# Binder edits against an HTH hxlR-type domain-containing protein

The target is an HTH hxlR-type domain-containing protein: MSRQLERGSIHDETCPRFQEALDMVGRRWTGSILGAAAQGARRFVEYRAMIDGISDRLLSQRLKELEGQELIRRTVVPTTPVQITYSLTPLGEALIEALQPLVKWNMRRAAETAHARTHEGMDGQPA

The starting minibinder is: SVIGIMPREEAEELARMFREFHEKYAKGKGIDVKVEVKEEDGRSWLILSFPSMDQFNLFLYVVLQHPEKYPRLFRFAFFTFMFANS

Predicted structure:
């Protein structure tokens, strides 16, 4: 195995870095769309209903980008009228599984803040 | 609200699990969750509604205490939390 890092082309996209993975998963709406797919969204209107605040134009754009990244598969169902669905690929499922420890860490952090306020009898306000 | 779309049997089972969880761990803490199952286009929608973000976060805390007992509840809450951060 010869990494291109050894040849002075360490910024070449053929040798992905951890930062590139972080940039992919941190892109606006990526988590929301992947999460909606994991929770059963398939049709465009289902994603729209599950994702608060996204415009139709932006949802369409992000679904195309995720399809190009092979995280979402677009399927044309030959019904009358034609039905289009968006579902997780095996790569998309693997990415969600890889993110679970990070999300669990953040859920615990946020939930522990809420638990402390409820139990202490302090004049705490919701965040 | 937290929303999942799934077959009817799964939605009804999750709704039962949420109601049991609420009775056992949440009702005594003042958490007030509304659990609905609605049919739409031949698929079932499971909808959980919390009156405040603080009650949702407390719900997460209690679920996190029992991850192996409630993996489906944890999965359901997981993606809602990701939506809140998008």
């Amino acid at each position: 195995m010869s990494r291109q890092l050894e040849r002075g082309s360490i910024h070449d996209e053929t040798c992905p870095r951890f930062q590139e993975a972080l940039d992919m998963v941190g892109r606006r709406w990526t988590g929301s769309i992947l999460g909606a797919a994991a929770q059963g969204a398939r049709r465009f209107v289902e994603y729209r209903a599950m994702i608060d605040g996204i415009s139709d134009r932006l949802l369409s754009q992000r679904l195309k980008e995720l399809e190009g990244q092979e995280l979402i598969r677009r399927t044309v169902v030959p019904t009358t009228p034609v039905q289009i669905t968006y579902s997780l690929t095996p790569l998309g499922e693997a990415l969600i599984e890889a993110l679970q420890p990070l999300v669990k860490w953040n859920m615990r952090r946020a939930a522990e803040t809420a638990h402390a306020r409820t139990h202490e009898g302090m004049d705490g306000q919701p965040a | 609200s937290v929303i999942g779309i799934m077959p009817r049997e799964e939605a009804e089972e999750l709704a039962r699990m949420f109601r049991e969880f609420h009775e056992k761990y949440a009702k005594g803490k003042g958490i007030d969750v509304k659990v609905e199952v609605k049919e739409e286009d031949g698929r079932s929608w499971l909808i959980l509604s919390f009156p405040s973000m603080d009650q949702f976060n407390l719900f997460l805390y209690v679920v996190l205490q029992h991850p192996e007992k409630y993996p489906r509840l944890f999965r359901f809450a997981f993606f809602t939390f990701m939506f809140a951060n998008s």

All structures and outcomes described here are computed predictions, not experimental measurements.

Mutant 1. Variant Y61L, in the binder's second helix, has a predicted affinity about matching that of the starting design. Tyr61 rests against the target's Ala111, whereas the shorter leucine finds no lasting partner. The binder also shifts on the target: its Phe78 reaches target Lys104, and its Phe83 replaces Met82 against target Gly31. These adjustments may offset the lost contact, or that contact may be worth little. Tyr61 stays.

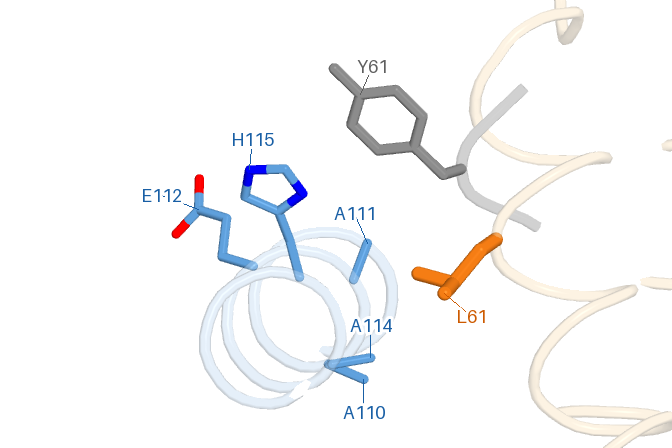
Y61L is shown near target Ala111, Glu112 and His115, with the old side chain in gray, the new one in orange and the target's residues in blue. The close-ups each come from a single predicted structure, whose polar contacts are dashed; a bond that most other predictions lack is treated as absent in the text.

Mutant 2. Here's what R75E, in the third helix, does to this binder: it keeps predicted affinity essentially unchanged. Arg75 only grazes the target's Ala38 and Gln39, and glutamate makes no consistent contact. Elsewhere, binder Leu64 parts from target Met107. That the charge can be reversed to so little effect suggests it matters little here, and the edit is dropped.

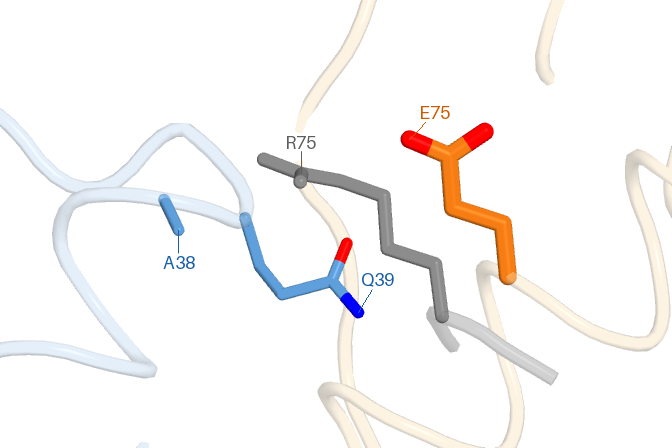
R75E is shown beside target Ala38 and Gln39.

Mutant 3. Our model estimates that S86H, at the binder's C-terminus, does not appreciably change binding. Ser86 lies against target Trp29 and hydrogen-bonds to target Ser32, and histidine keeps neither interaction. Chain ends are often mobile, which may be why these contacts are so easily spared. The starting design remains the best design so far.

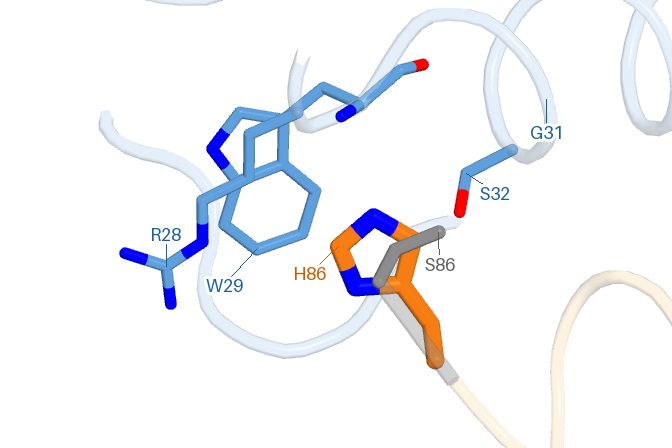
S86H is shown with target Arg28, Trp29, Gly31 and Ser32.

Mutant 4. Under the P67E variant, in the second helix, interaction with the target is predicted to be favoured. Pro67 has no stable contact with the target, while glutamate forms a salt bridge with target Lys104. Binder Val2 also takes over from Ile3 against target Met50. The new charge pair is the likeliest explanation, although removing a proline may also suit the helix. P67E is carried forward.

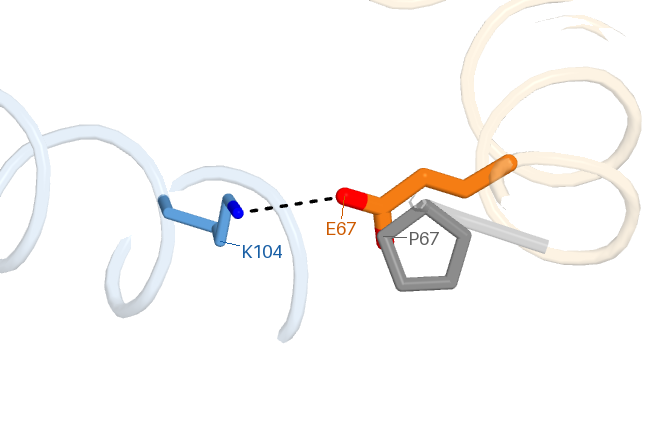
P67E is shown next to target Lys104.

Mutant 5. With R43I in place on the third strand, predicted binding stays level with the best design so far. The binder's Arg43 hydrogen-bonds to the backbone of target Gly40 and forms a salt bridge with target Glu46, but it also sits near the positive charge of target Arg42. Isoleucine merely brushes Glu46 and the target's own Arg43, so attraction and repulsion go together and may cancel. Binder Asp54, Asn57 and Leu58 gain contacts with target Ala114, Ala110 and Ala111 respectively, while binder Val2 leaves target Met50. The arginine is retained.

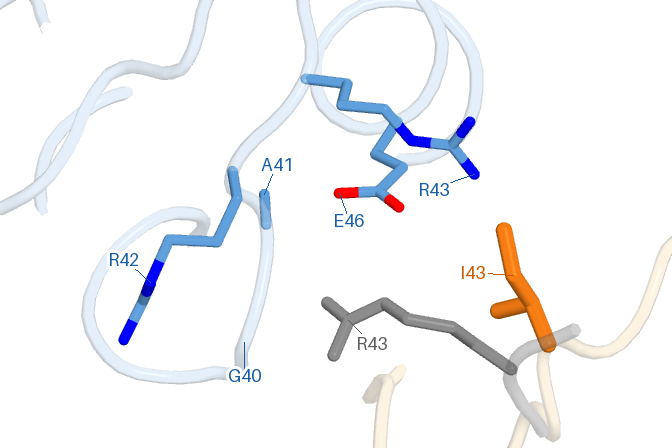
The binder's R43I edit is shown with target Gly40, Arg42, Arg43 and Glu46.

Mutant 6. Variant A77Y, in the third helix, roughly matches the best design so far in computed affinity. Ala77 is just within reach of target Met107, and tyrosine, for all its size, settles against nothing on the target. A hydrogen bond appears between binder Thr80 and target Gln39 without evident benefit. Extra bulk seems to have no use here, and Ala77 stays.

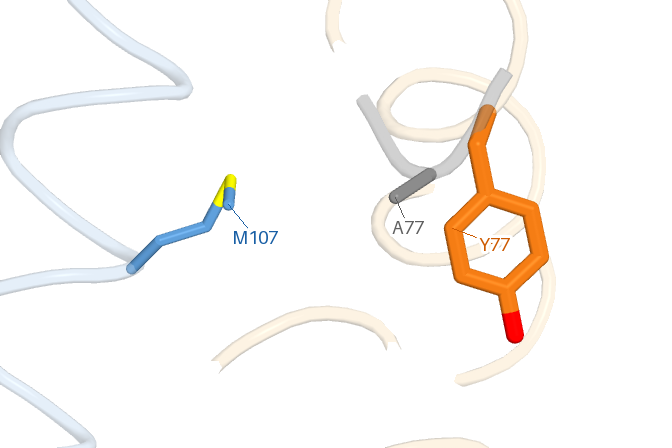
A77Y is shown near target Met107.

Mutant 7. Here's what L64D, in the second helix, does in the model: it leaves affinity about where it was. In the best design so far, Leu64 leans on target Arg108, and aspartate trades that contact for a salt bridge with target Lys104. Binder Glu67 already pairs with this lysine, so another acid may add only enough to repay the lost packing. Binder Phe83 also gains a backbone hydrogen bond to target Ser32. The edit is not kept.

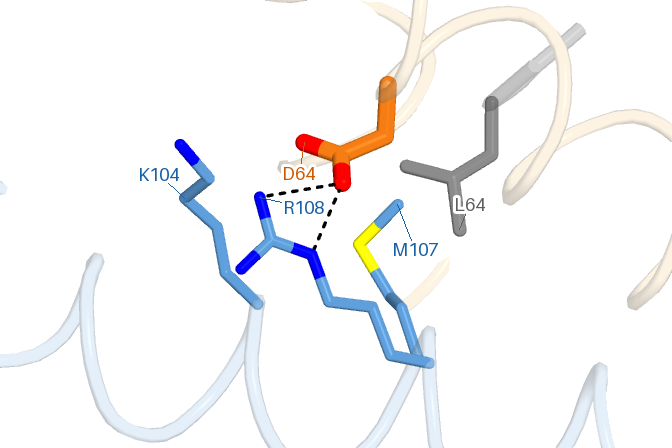
L64D is shown with target Lys104, Met107 and Arg108.

Mutant 8. Our model estimates that R43K makes no real difference to binding. Lysine preserves the salt bridge with target Glu46 but loses the hydrogen bond to target Gly40. Its positively charged neighbour is now the target's Arg43 instead of Arg42, and that same Arg43 pairs with binder Asp41. Either basic side chain apparently meets a similar mix of attraction and repulsion, and the binder keeps its arginine.

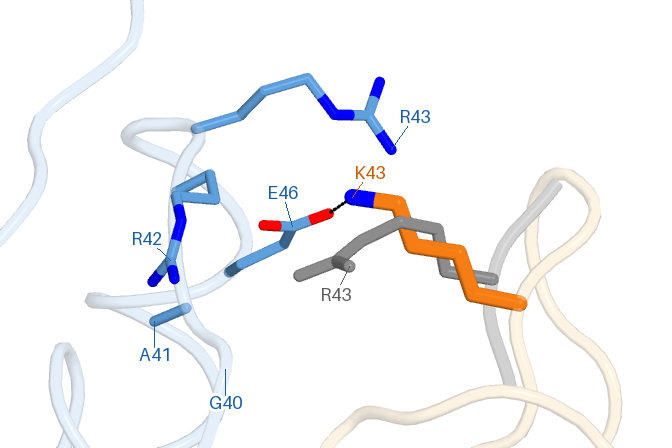
The binder's R43K edit is shown among target Gly40, Arg42, Arg43 and Glu46.

Mutant 9. Under the E67R variant, interaction with the target is predicted to be disfavoured. The salt bridge with target Lys104 disappears, and arginine finds nothing to replace it. Binder Ile3 also returns to target Met50 in place of Val2. Proline and arginine both fare worse than glutamate, which suggests that the earlier gain comes from the negative charge more than from simply removing proline. Glu67 stays.

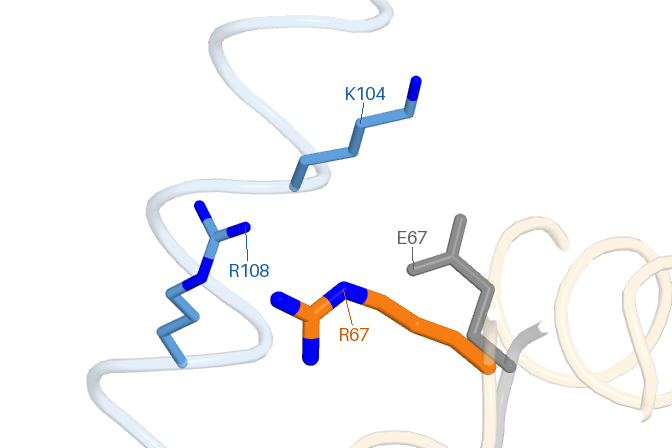
E67R is shown near target Lys104 and Arg108.

Mutant 10. With F79Y in place in the third helix, modelled binding holds steady. Both rings nestle against target Ala38, Gln39 and Ile96, so the added hydroxyl seems to be tolerated without contributing much. Elsewhere, binder Asp41 pairs with target Arg43, and the backbone of binder Phe83 hydrogen-bonds to target Ser32. Phe79 is retained.

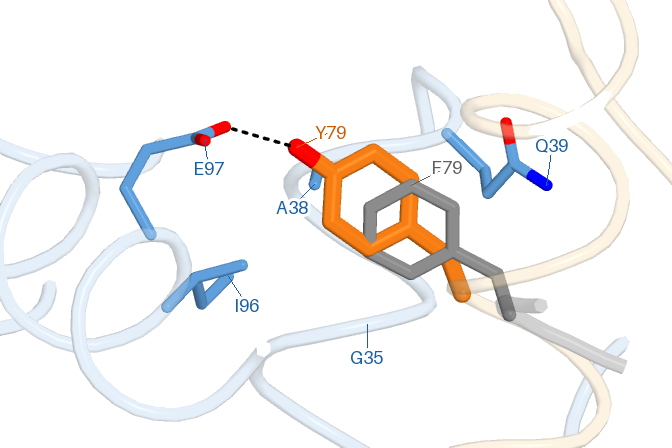
F79Y is shown with target Ala38, Gln39 and Ile96.

Mutant 11. Variant R43H gives a predicted affinity on a par with the best design so far. Histidine hydrogen-bonds to target Glu46, replacing the salt bridge, and loses both the link to target Gly40 and the unfavourable approach to target Arg42. Binder Asp54 settles against target Ala114 and Arg117, and binder Asn57 against target Ala110, while binder Val2 leaves target Met50. With isoleucine, lysine and histidine all comparable to arginine, this position looks permissive. The edit is set aside.

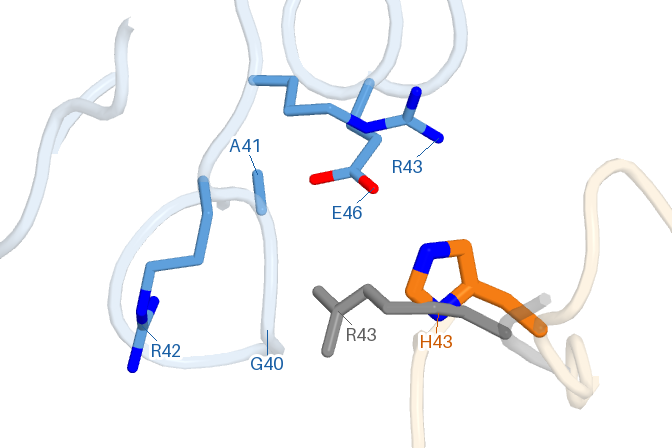
The binder's R43H edit is shown beside target Gly40, Arg42, Arg43 and Glu46.

Mutant 12. Here's what Y61F does to this binder: it leaves expected affinity much the same. In the best design so far, Tyr61 lies along target Ala111, Glu112 and His115, whereas phenylalanine holds on to Ala111 alone. Together with the leucine result, this suggests that neither the hydroxyl nor the ring is essential. Tyr61 remains.

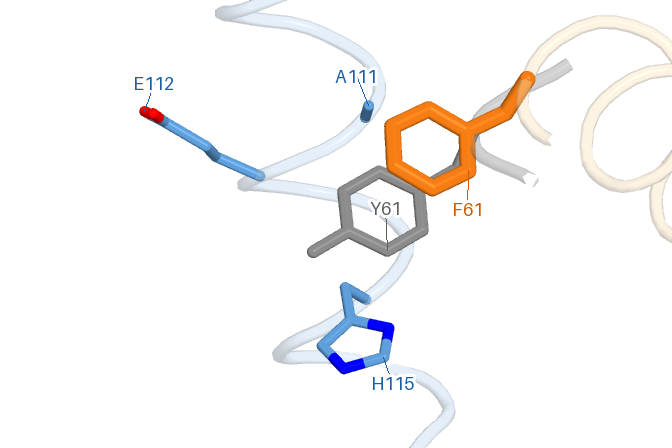
Y61F is shown with target Ala111, Glu112 and His115.

Mutant 13. Our model estimates that F83I, in the third helix, boosts binding greatly. Phe83 contacts target Ser32, Gly35 and Met50. Isoleucine keeps Gly35 and Met50, adds target Ala36, Gln39 and Ile51, and hydrogen-bonds through its backbone to Ser32. The compact, branched side chain probably fits this largely nonpolar patch better than a flat ring does. The backbone bond is a weaker explanation, since it also appears in mutants 7 and 10 without a gain. Elsewhere, binder Ile3 replaces Val2 at target Met50, binder Asp41 pairs with target Arg43, and binder Asp54 meets target Ala114. F83I is carried forward alongside P67E.

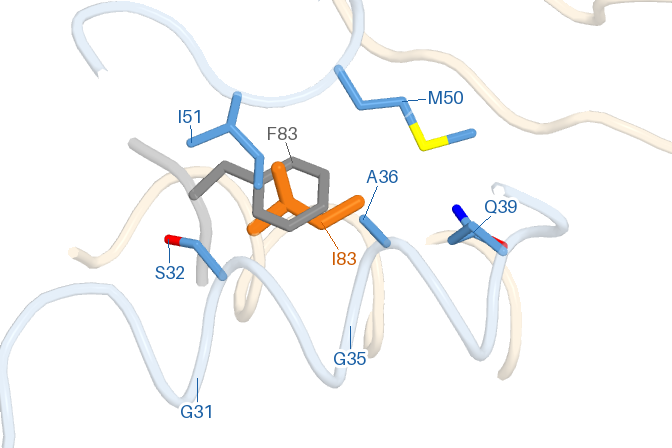
F83I is shown among target Ser32, Gly35, Ala36, Gln39, Met50 and Ile51.

Mutant 14. Under the I83N variant, interaction with the target is predicted to be strongly disfavoured. Asparagine keeps the backbone bond to target Ser32, rests against that residue and hydrogen-bonds to the backbone of target Met50, but it gives up isoleucine's broad packing. Among other rearrangements, binder Leu58 leaves target His115, and a backbone bond to target Gln39 passes from binder Phe76 to Ile3. Asparagine is not much smaller than isoleucine, so its polarity is the likely problem: a new hydrogen bond apparently cannot repay the lost nonpolar contact. Ile83 stays.

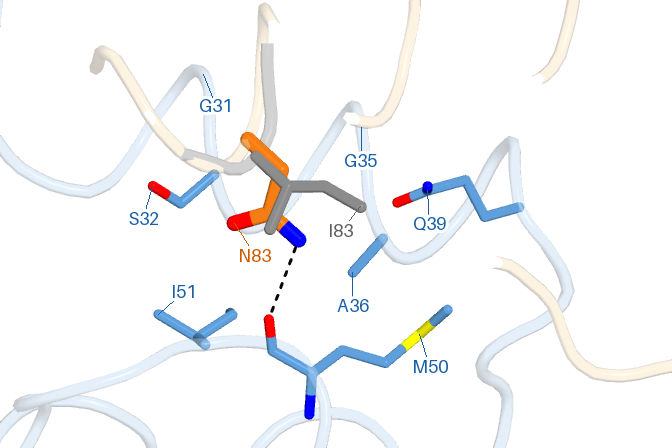
I83N is shown with target Ser32, Gly35, Ala36, Gln39, Met50 and Ile51.

Mutant 15. With M82L in place in the third helix, computed binding stays level. The flexible Met82 spans target Gly31, Gly35, Ile96 and Val103, while leucine reaches only Gly31. The binder's neighbouring Phe81 picks up Val103, which may compensate for leucine's shorter reach. Met82 is retained.

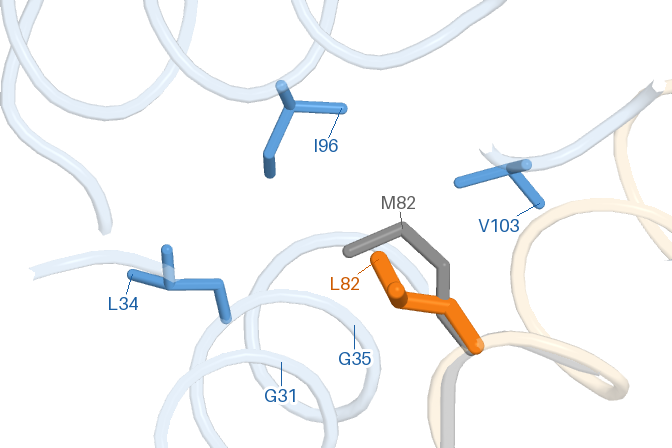
M82L is shown near target Gly31, Gly35, Ile96 and Val103.

Mutant 16. Variant L60A, in the second helix, increases predicted affinity relative to the best design so far. Leucine and alanine alike only skim target Met107. Binder Phe81 gains contact with target Val103, while binder Trp45 leaves target Glu46, and target Gln39 loses its packing with binder Phe76 and its hydrogen bond to binder Thr80. These contacts do not explain the gain, though a smaller side chain might let the binder's helices settle differently. L60A is carried forward.

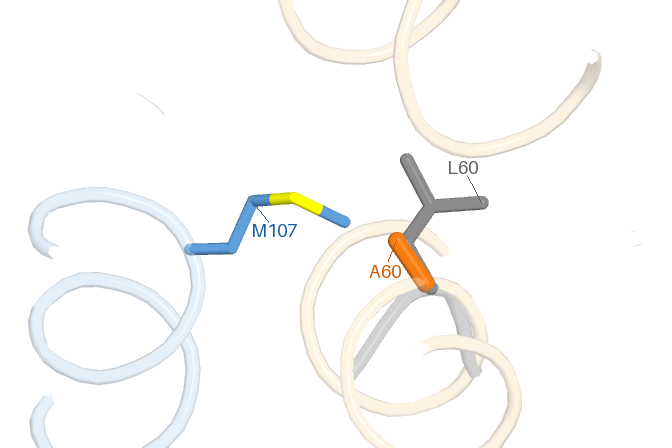
L60A is shown beside target Met107.

Mutant 17. Here's what Y61K does to this binder: it keeps modelled affinity about the same. Tyr61 now lies against target Arg108 and Ala111, and lysine retains only Ala111. Binder Asp41 exchanges its salt bridge with target Arg43 for a backbone hydrogen bond, and binder Arg43 is no longer close to target Arg42. Position 61 thus appears to accept aromatic, aliphatic and positively charged side chains. The edit is not kept.

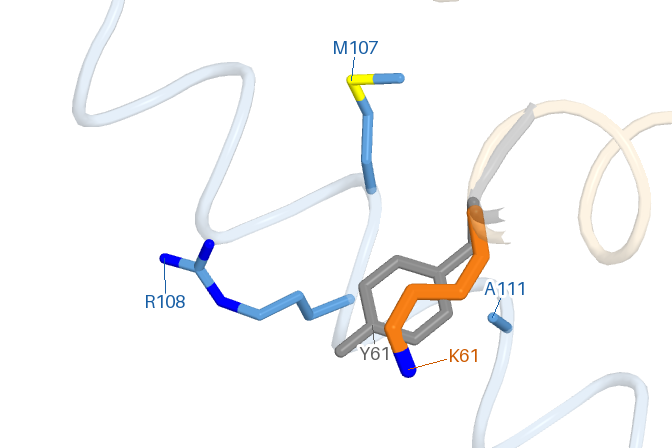
Y61K is shown with target Met107, Arg108 and Ala111.

The best design overall is L60A/P67E/F83I, which has a confidently modelled interface and is predicted to bind far better than the starting design: SVIGIMPREEAEELARMFREFHEKYAKGKGIDVKVEVKEEDGRSWLILSFPSMDQFNLFAYVVLQHEEKYPRLFRFAFFTFMIANS

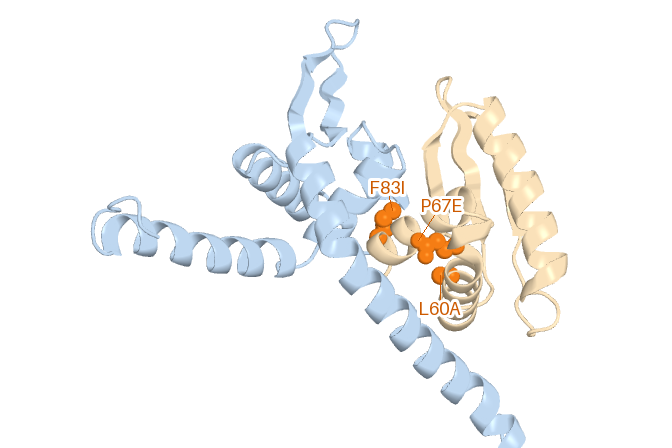
The final complex is shown with the target in pale blue, the binder in pale orange and the side chains that differ from the start as orange spheres.

The predictions favour, above all, a compact, branched, nonpolar side chain at binder position 83, where isoleucine fits against target Gly35, Ala36, Gln39, Met50 and Ile51. They also favour an acid at position 67 to pair with target Lys104, and alanine over leucine at position 60, for reasons that remain unclear.

Around these positions, the binder's Phe74, Phe78, Phe79 and Phe81 cover a helical target surface that includes Ile96, Val103 and Met107. Binder Ile3 and Ile5 lie over target Met50, and binder Asp54 pairs with target Arg117. Of these binder residues only Phe79 is varied, so the case for the others rests on modelled contacts alone. Binder positions 43 and 61 tolerate varied chemistry, and the single edits at 64, 75, 77, 79, 82 and 86 make little predicted difference. What the predictions advise against is a polar asparagine or a bulky phenylalanine at position 83, and a proline or a positively charged arginine at position 67.